# Antibody Fv edits against a DUF5615 domain-containing protein from a Chloroflexota bacterium

Target sequence (residues cited without a prefix): MMATPALRFLADESCDFAVGRALRAVGYDVLAVSEVMRRSDDRALIDQAHREKRILLTEDKDFGWLVFVSHADSAGVILIRFPGNARQSLAESIKRTVSEQGQQLSGAFVVVQPGHVRINRKPSVASQASA

Starting Fv (heavy chain H: and light chain L:, each numbered sequentially): VH: EVQLQQSGTVLARPGASVKMSCEASGYTFTGYLSHWLKKRPGQGLEWIGTILPRKSLTSYNQRFKGKAKLTAVTSTSTAYMELSSLTNEDSAVYYCTRDHDDDDIPWAFEYWGQGTTLTVSS VL: DIQMTQTTSSLSASLGDRVTISCRASQDISNYLTWYQQKPDGTVKLLIYYASNLHSGVPSRFSGSGSGTDYSLTISNLEQEDVANYFCQQAYSGSPTFGGGTKLEIK

Here is the predicted structure of the unmutated complex.
């Protein structure tokens, strides 16, 4: 058995493009809204990310939470909280978080700050409950 | 001061549709999630859905998909909820709320409108 | 959906008393639990969020505790203005859901 299925990402327009580049450099599949200038339908992007099991990378907390609650089986969200004086470390911090947390990110709501990672919500466990 | 002013009492017949409003003031309407809740006598509150006005994006409780439709008009800072195919089960007080301003702890309903009473009578 | 249960629907207590209102979730909600106060005139205030964080402007005689599936709201030194319905709400997973409420009266 492979230890880790490949994670896939959607980086919304609020996410620093350097993050997407850094993740791609180590082999992750990243769909970046900043590269698709004509992608104007947020609902379509949310639905695509859900169908393709892409973890949302965003700096927009309200969008992140709305995406996370839109489906009980959300692929997950990484909420980025880096102030301007820490932005040079952002891309490396996200790379390290993805490497270290692995599948714990799938289906989770995770907040990443300089030097600090919080798994705010854990993924739903299919064997425990169903709505 | 944050205020959510809801539209007045509605009397409706089964099968009709109604649209109620929630006018926001005292904060930047497009910067917060707006939620809608249902309260029937003798029952707990139910979350109906949420709208992010700046993106016109909605998320619904599965039980209200097809029943409720949430919209917003940013120029008037007003959220709307339309309820369709009314039955006596829709008779309730409906609240609009504004979400809590916290990165880690959303879906805490910080400010509430006064409620709109809907009575559906046959 | 996560079911929230408040088994006590009403309480009577005396001025100055300490009361505890309980709320149970059908699964672990990791402290994503909020307490609200609804006064008889219908107005609702957020009291406590994240199980124990006191919301701005709420008197310190209110406190929240608990973890996992079991949570409590404690009101110390009851005052007449505390006559209200108190209900809990989870926002951990899926649709937010609410307890049925506990009405507090002072006798």
């Amino acid at each position: 058995m492979m230890a880790t299925p490949a994670l896939r990402f959607l980086a919304d327009e609020s996410c620093d493009f350097a993050v997407g580049r850094a993740l791609r450099a180590v082999g992750y599949d990243v769909l970046a809204v900043s590269e698709v200038m004509r992608r104007s339908d947020d609902r379509a992007l949310i639905d695509q990310a859900h169908r393709e099991k892409r973890i949302l990378l965003t700096e927009d907390k309200d969008f992140g939470w709305l995406v996370f609650v839109s489906h009980a089986d959300s692929a997950g969200v990484i909420l980025i909280r880096f102030p301007g004086n820490a932005r040079q470390s952002l891309a490396e911090s996200i790379k390290r978080t993805v490497s270290e947390q692995g599948q714990q990110l799938s289906g989770a709501f995770v907040v990443v700050q300089p030097g600090h990672v919080r798994i705010n919500r854990k993924p739903s466990v299919a064997s425990q409950a169903s709505a | 001061e944050v205020q959510l002013q809801q539209s007045g009492t509605v009397l409706a017949r089964p099968g009709a549709s109604v649209k109620m409003s929630c006018e926001a003031s005292g904060y930047t309407f497009t910067g917060y999630l707006s939620h809608w809740l249902k309260k029937r006598p003798g029952q707990g509150l139910e979350w109906i859905g949420t709208i992010l006005p700046r993106k016109s994006l909605t998320s619904y409780n599965q039980r209200f998909k097809g029943k409720a439709k949430l919209t917003a008009v940013t120029s008037t800072s007003t959220a709307y909820m339309e309820l369709s195919s009314l039955t006596n089960e829709d008779s309730a007080v409906y609240y609009c709320t504004r979400d809590h301003d916290d990165d880690d702890i959303p879906w805490a309903f910080e400010y509430w409108g006064q409620g709109t009473t809907l009575t559906v009578s046959s | 959906d996560i079911q929230m249960t408040q088994t006590t629907s009403s309480l009577s207590a005396s001025l100055g008393d300490r009361v505890t209102i309980s709320c149970r979730a059908s699964q672990d909600i990791s402290n994503y639990l909020t307490w609200y106060q609804q006064k008889p005139d219908g107005t609702v205030k957020l009291l406590i969020y994240y199980a124990s964080n006191l919301h701005s402007g709420v008197p310190s005689r209110f406190s929240g505790s608990g973890s996992g599936t079991d949570y409590s709201l404690t009101i110390s030194n009851l005052e007449q203005e505390d006559v209200a319905n108190y209900f809990c709400q989870q926002a951990y997973s899926g649709s937010p859901t609410f307890g049925g409420g506990t009405k507090l009266e002072i006798k």

All structures were computed models of the binder with its target, and all outcomes were predictions rather than measurements.

## 1. Mutant H:L33R

The edit L to R at position H:33, in CDR-H1, was strongly disfavored by the calculation against the starting design, the current lead. H:L33 had rested against D62 on a target helix. Arginine might have paired with that acid, but the mutant could not be placed reliably on the target, suggesting that the site did not accommodate a long, charged side chain.

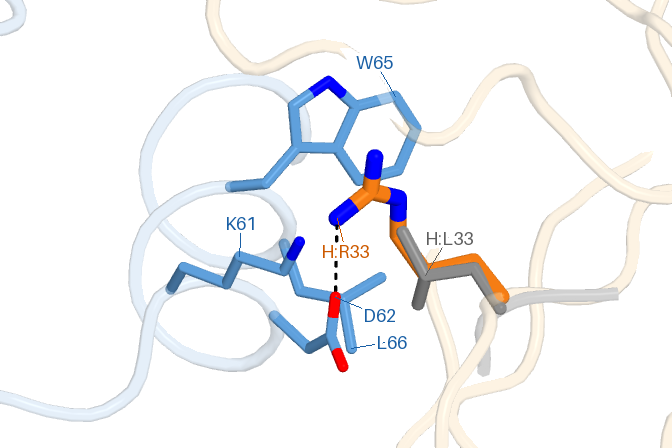
Position H:33 with the old L in gray, the new R in orange, and target residues K61, D62, W65 and L66 in blue. The close-ups each come from a single predicted structure, whose polar contacts are dashed; the text goes by what most predictions agree on, which may be fewer bonds.

## 2. Mutant H:L33F, H:D101W

Combining L to F at position H:33 with D to W at position H:101 was predicted to diminish binding sharply. The leucine had contacted D62, and H:D101 in CDR-H3 had formed a salt bridge with K61. No dependable complex emerged. Added bulk or the missing charge could have been responsible, and the edits could not be judged separately.

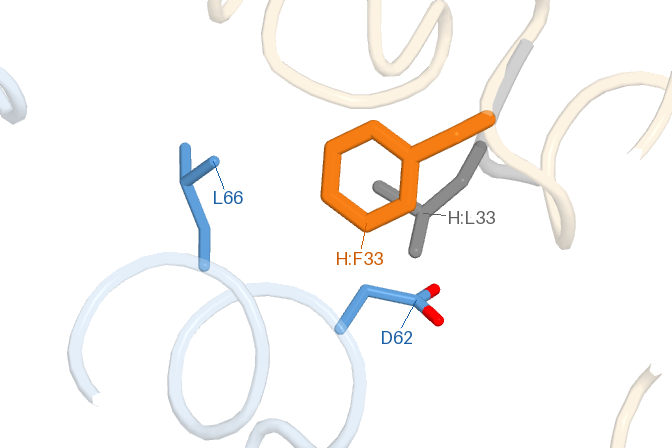
The edit L to F at position H:33, with target residues D62 and L66.

## 3. Mutant H:L52V

The calculation heavily disfavored L to V at position H:52, in CDR-H2. Leucine had lain against D62 and F63, whereas the valine mutant had no well-defined binding mode. Valine is also hydrophobic but is shorter and branches nearer the backbone, so it may have lacked the reach to cover this helix.

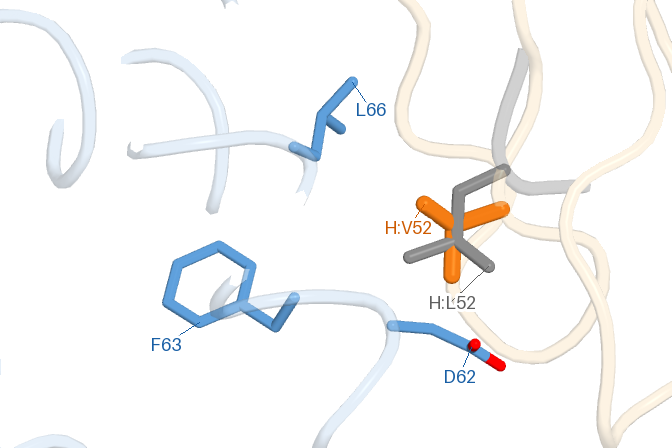
The edit L to V at position H:52, with target residues D62, F63 and L66.

## 4. Mutant H:L57I

Changing L to I at position H:57, in CDR-H2, left predicted binding essentially unchanged, and the current lead was retained. Leucine had nestled among D42, R43, I46, F63 and L66. Isoleucine kept these neighbors except F63, while L:Q27 gained contact with P123. The patch apparently tolerated a different shape of similar size and hydrophobicity.

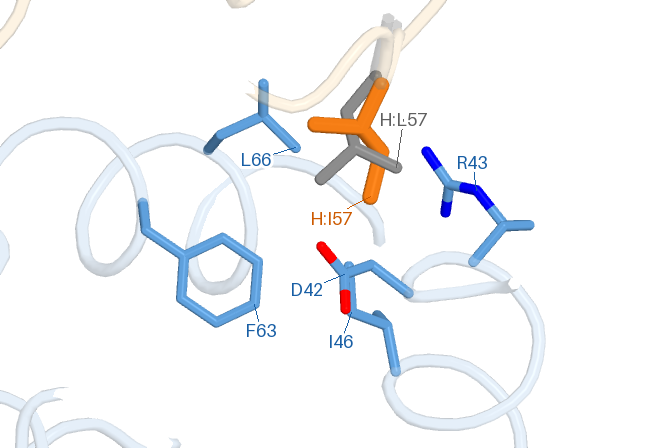
The edit L to I at position H:57, with target residues D42, R43, I46, F63 and L66.

## 5. Mutant H:D102W

A steep fall in binding was predicted for D to W at position H:102, in CDR-H3. The aspartate had only grazed K61, yet the mutant yielded no trustworthy complex. So faint a contact did not explain the result, although the small acid may have supported the loop's shape or its attraction to nearby basic residues.

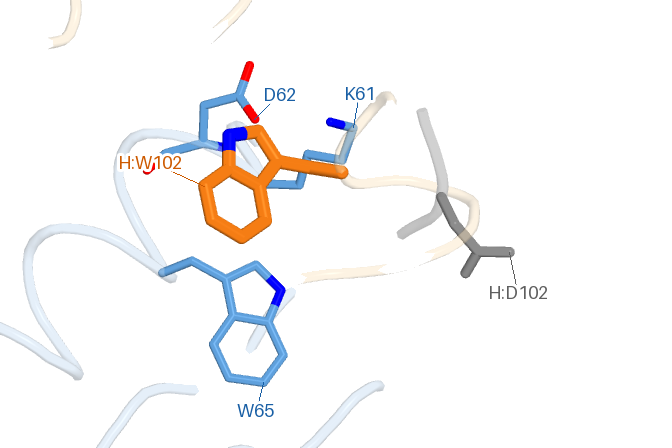
The edit D to W at position H:102, overlaid on the earlier design's pose, with target residues K61, D62 and W65.

## 6. Mutant H:T58I, L:Q27F

Together, T to I at position H:58 and Q to F at position L:27 were disfavored by the calculation. The backbone hydrogen bond between H:58 and R43 survived. In CDR-L1, glutamine had made no consistent target contact, and phenylalanine merely brushed P123. Elsewhere, H:T50 met L66 and L:Y50 met R118. These contacts did not account for the decline, which could not be assigned to either edit.

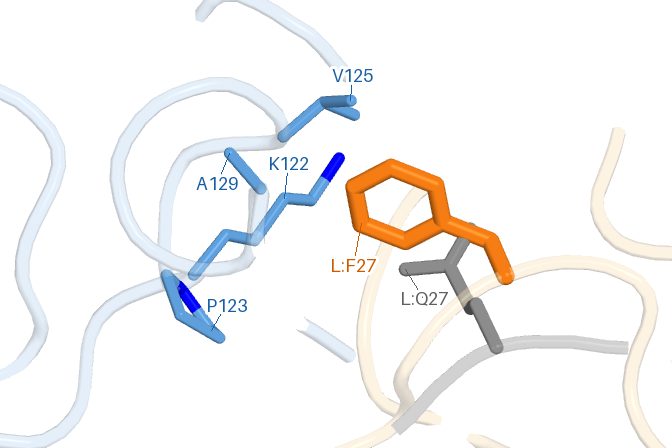
The edit Q to F at position L:27, with target residues K122, P123, V125 and A129.

## 7. Mutant H:L33Y

The edit L to Y at position H:33 was predicted to diminish binding greatly. Where leucine had contacted D62, tyrosine offered a potential hydrogen-bond donor, but the mutant's placement on the target was unresolved. Alongside the arginine and phenylalanine mutants, this suggested a close steric fit with little room for larger residues.

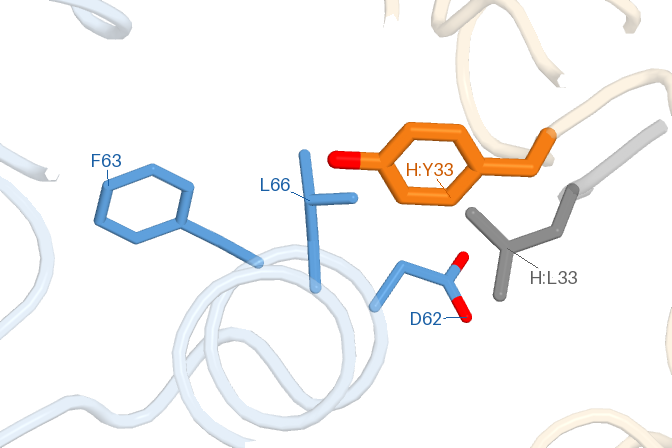
The edit L to Y at position H:33, with target residues D62, F63 and L66.

## 8. Mutant H:L33I, H:D103N

Pairing L to I at position H:33 with D to N at position H:103 was strongly disfavored by the calculation. Isoleucine preserved the D62 contact. H:D103, in CDR-H3, had formed a salt bridge with R81, contacted L79 and made a backbone hydrogen bond with W65; asparagine retained only packing and a hydrogen bond with R81.

H:H100 gained a backbone hydrogen bond with K61, but the H:D101–K61 salt bridge and H:T58–R43 hydrogen bond disappeared. Neutralizing the partner of R81 was a plausible cause, although the isoleucine could also have contributed.

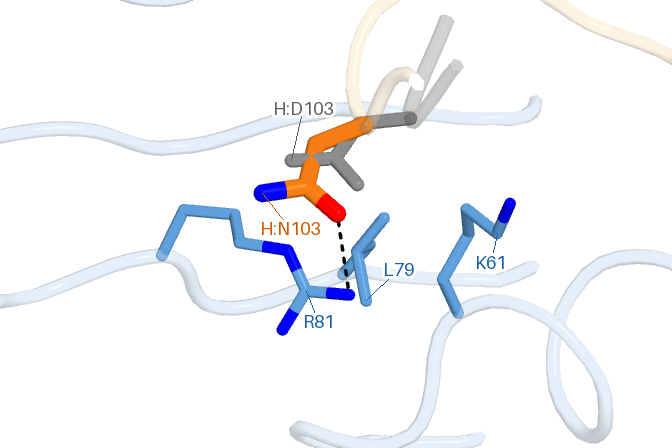
The edit D to N at position H:103, with target residues K61, L79 and R81.

## 9. Mutant H:S59R

Binding was predicted to diminish with S to R at position H:59, in CDR-H2. Serine had sat against L66. Arginine instead lay along V69 and S70 and hydrogen-bonded to the backbones of V69 and A126. H:L33 and H:L52 reached L66, and H:R54 paired with E13, but the H:T58–R43 and H:D101–K61 interactions were lost. The longer side chain may have shifted the binder at the expense of more valuable contacts.

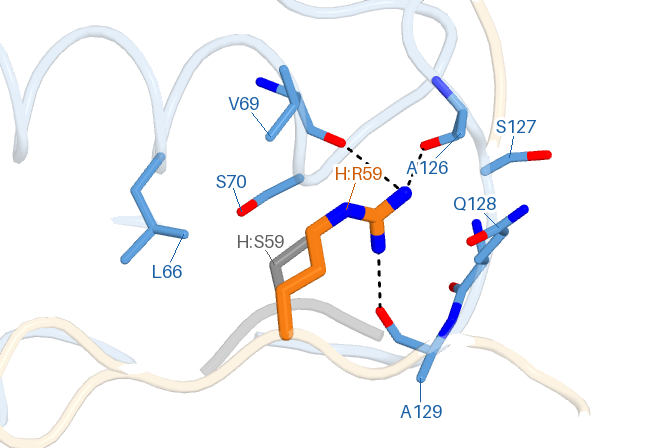
The edit S to R at position H:59, with target residues including L66, V69, S70 and A126.

## 10. Mutant H:L52Y

The edit L to Y at position H:52 was predicted to boost binding, and this mutant became the current lead. Tyrosine kept leucine's contacts with D62 and F63, extended to L66 and D60, and hydrogen-bonded to D60. H:W107 also gained contact with L66. A ring tipped with a hydroxyl probably suited this hydrophobic surface bordered by acids, consistent with the shorter valine having lacked reach.

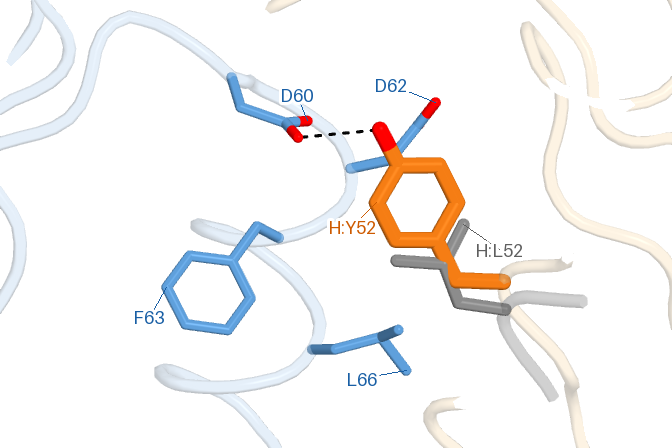
The edit L to Y at position H:52, with target residues D60, D62, F63 and L66.

## 11. Mutant H:Y32G, L:Y92I

The calculation favored Y to G at position H:32 combined with Y to I at position L:92, and both edits were carried into the current lead. H:32, in CDR-H1, only skimmed D62 before and after. In CDR-L3, L:Y92 had contacted P123 in the preceding lead, and isoleucine engaged both P123 and W65. H:D104 also packed more closely with R118. An aliphatic side chain may have fitted well between the proline and tryptophan rings, but neither edit was tested alone.

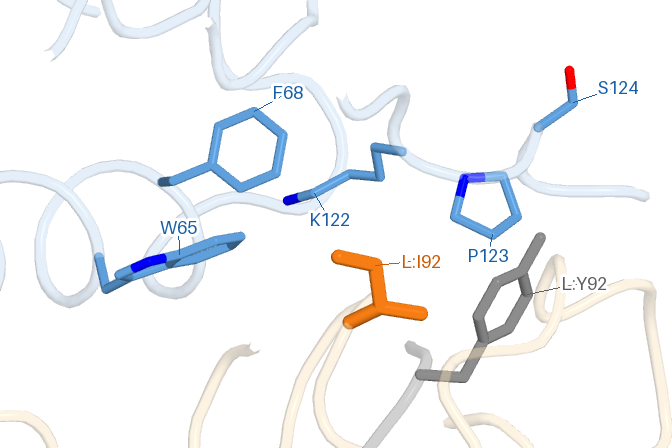
The edit Y to I at position L:92, with target residues W65, F68, K122, P123 and S124.

## 12. Mutant H:L57K

A large loss of binding was predicted for L to K at position H:57. Lysine formed a salt bridge with D42 and still touched F63, but gave up leucine's contacts with R43, I46 and L66. Meanwhile, H:K55 switched from D42 to D12. The new charge thus appeared to displace an existing partner of D42 while sacrificing hydrophobic packing that isoleucine had largely preserved.

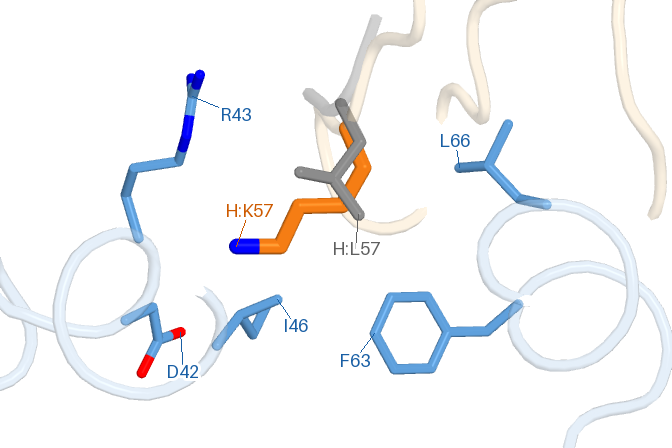
The edit L to K at position H:57, with target residues D42, R43, I46, F63 and L66.

## 13. Mutant H:D102N, L:G94D

Introducing D to N at position H:102 and G to D at position L:94 was disfavored by the calculation. The faint contacts of H:D102 with K61 and W65 faded, and the neighboring H:D101–K61 salt bridge was lost. In CDR-L3, glycine had scarcely reached V69, whereas aspartate lay against V69 and A72. Either removing an acid near K61 or placing one against nonpolar residues could have been costly.

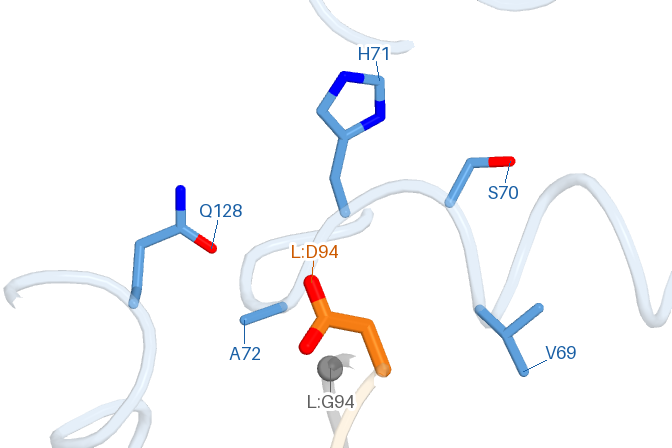
The edit G to D at position L:94, with target residues V69, S70, H71, A72 and Q128.

## 14. Mutant L:I29R

With I to R at position L:29, in CDR-L1, binding was predicted to rise, and the mutant took over as the current lead. Isoleucine had made only marginal contact with P123 in a target loop, whereas arginine rested against it. No new salt bridge appeared, so any direct benefit probably came from the longer side chain reaching the proline ring.

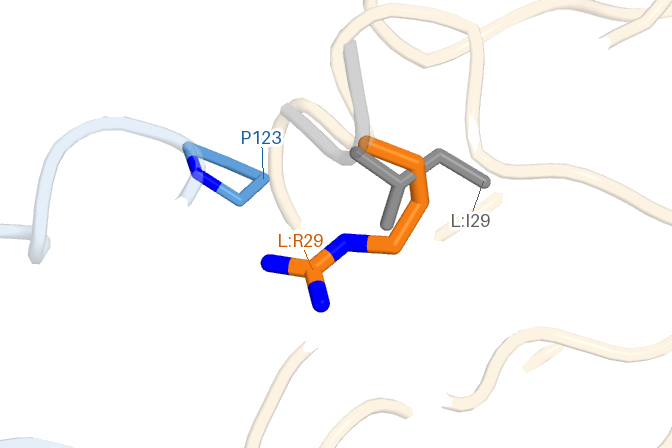
The edit I to R at position L:29, with target residue P123.

## 15. Mutant L:Y32L

The edit Y to L at position L:32, in CDR-L1, was markedly disfavored by the calculation. Tyrosine had both contacted and hydrogen-bonded to N120 on a target strand; leucine kept the contact but could not supply the bond. H:D104 also lost its hydrogen bond and packing with N120, and L:I92 left W65, although H:T50 gained L66. The tyrosine therefore seemed to help organize neighboring contacts from both chains.

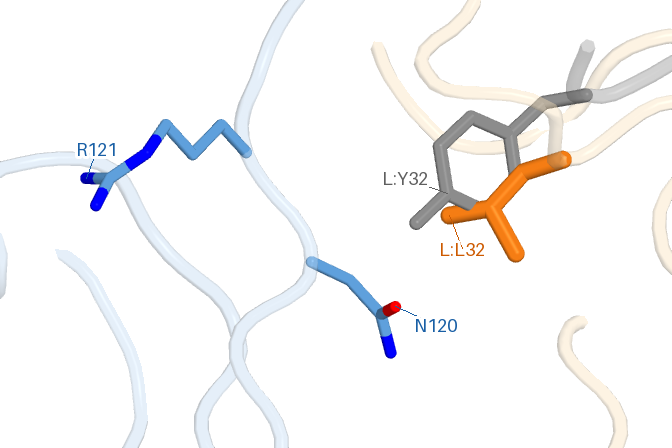
The edit Y to L at position L:32, with target residues N120 and R121.

## 16. Mutant H:K55R

The calculation was indifferent to K to R at position H:55, in CDR-H2, so the current lead stood. Lysine had formed salt bridges with E13 and D42 while contacting F63. Arginine kept D42 and F63 but exchanged E13 for D12 and D60, and L:S30 gained contact with P123. This acidic cluster apparently accepted either positive residue, with no net benefit from the extra pairing.

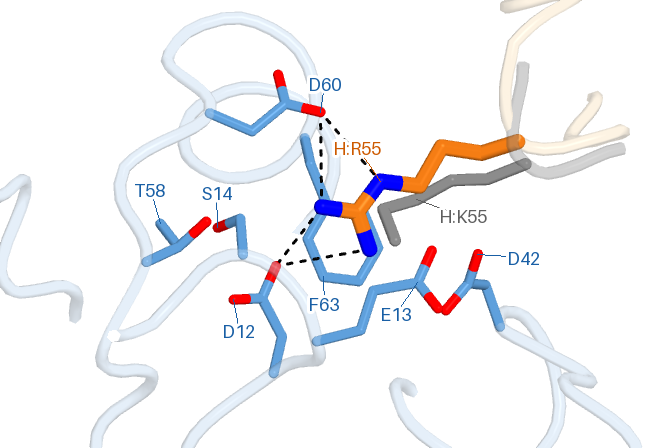
The edit K to R at position H:55, with target residues including D12, E13, D42, D60 and F63.

## Final design and target preferences

The best design was mutant 14, which carried H:Y32G, H:L52Y, L:I29R and L:Y92I. It had a confidently modeled interface and was predicted to bind far better than the starting Fv.

Final sequence: VH: EVQLQQSGTVLARPGASVKMSCEASGYTFTGGLSHWLKKRPGQGLEWIGTIYPRKSLTSYNQRFKGKAKLTAVTSTSTAYMELSSLTNEDSAVYYCTRDHDDDDIPWAFEYWGQGTTLTVSS VL: DIQMTQTTSSLSASLGDRVTISCRASQDRSNYLTWYQQKPDGTVKLLIYYASNLHSGVPSRFSGSGSGTDYSLTISNLEQEDVANYFCQQAISGSPTFGGGTKLEIK

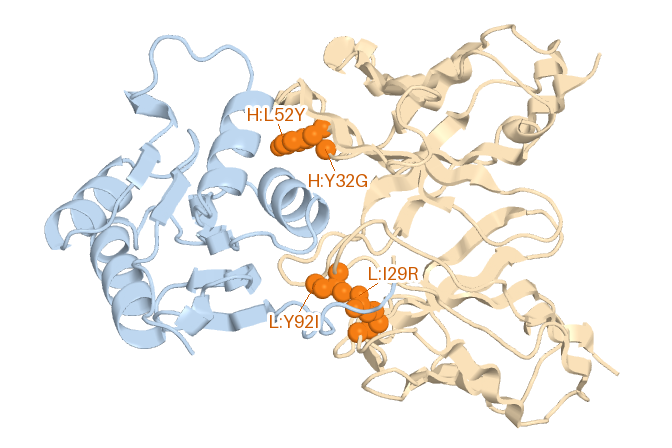
The whole final complex, with the target in pale blue, the binder in pale orange and side chains differing from the start as orange spheres.

On the helical face, the predictions favored leucine at H:33 against D62, tyrosine at H:52 spanning F63 and L66 with a hydrogen bond to D60, and leucine or isoleucine at H:57 near I46. H:P106 and H:W107 covered W65, L66 and V69 in the final model, though neither was varied.

Around this core, the predictions favored complementary charges: lysine or arginine at H:55 toward D42 and its acidic neighbors, and an acidic CDR-H3. There, H:D101, H:D103 and H:D104 paired with K61, R81 and R118, respectively, although their individual contributions were not isolated. On the light chain, the calculation favored tyrosine at L:32 for N120, arginine at L:29 against P123 and, together with glycine at H:32, isoleucine at L:92 against W65 and P123.

The predictions argued against enlarging H:33, shortening H:52, placing lysine at H:57 or arginine at H:59, replacing the CDR-H3 acids tested, and substituting leucine for L:Y32. New polar contacts were favored when they extended existing packing and disfavored when established interactions were lost in exchange.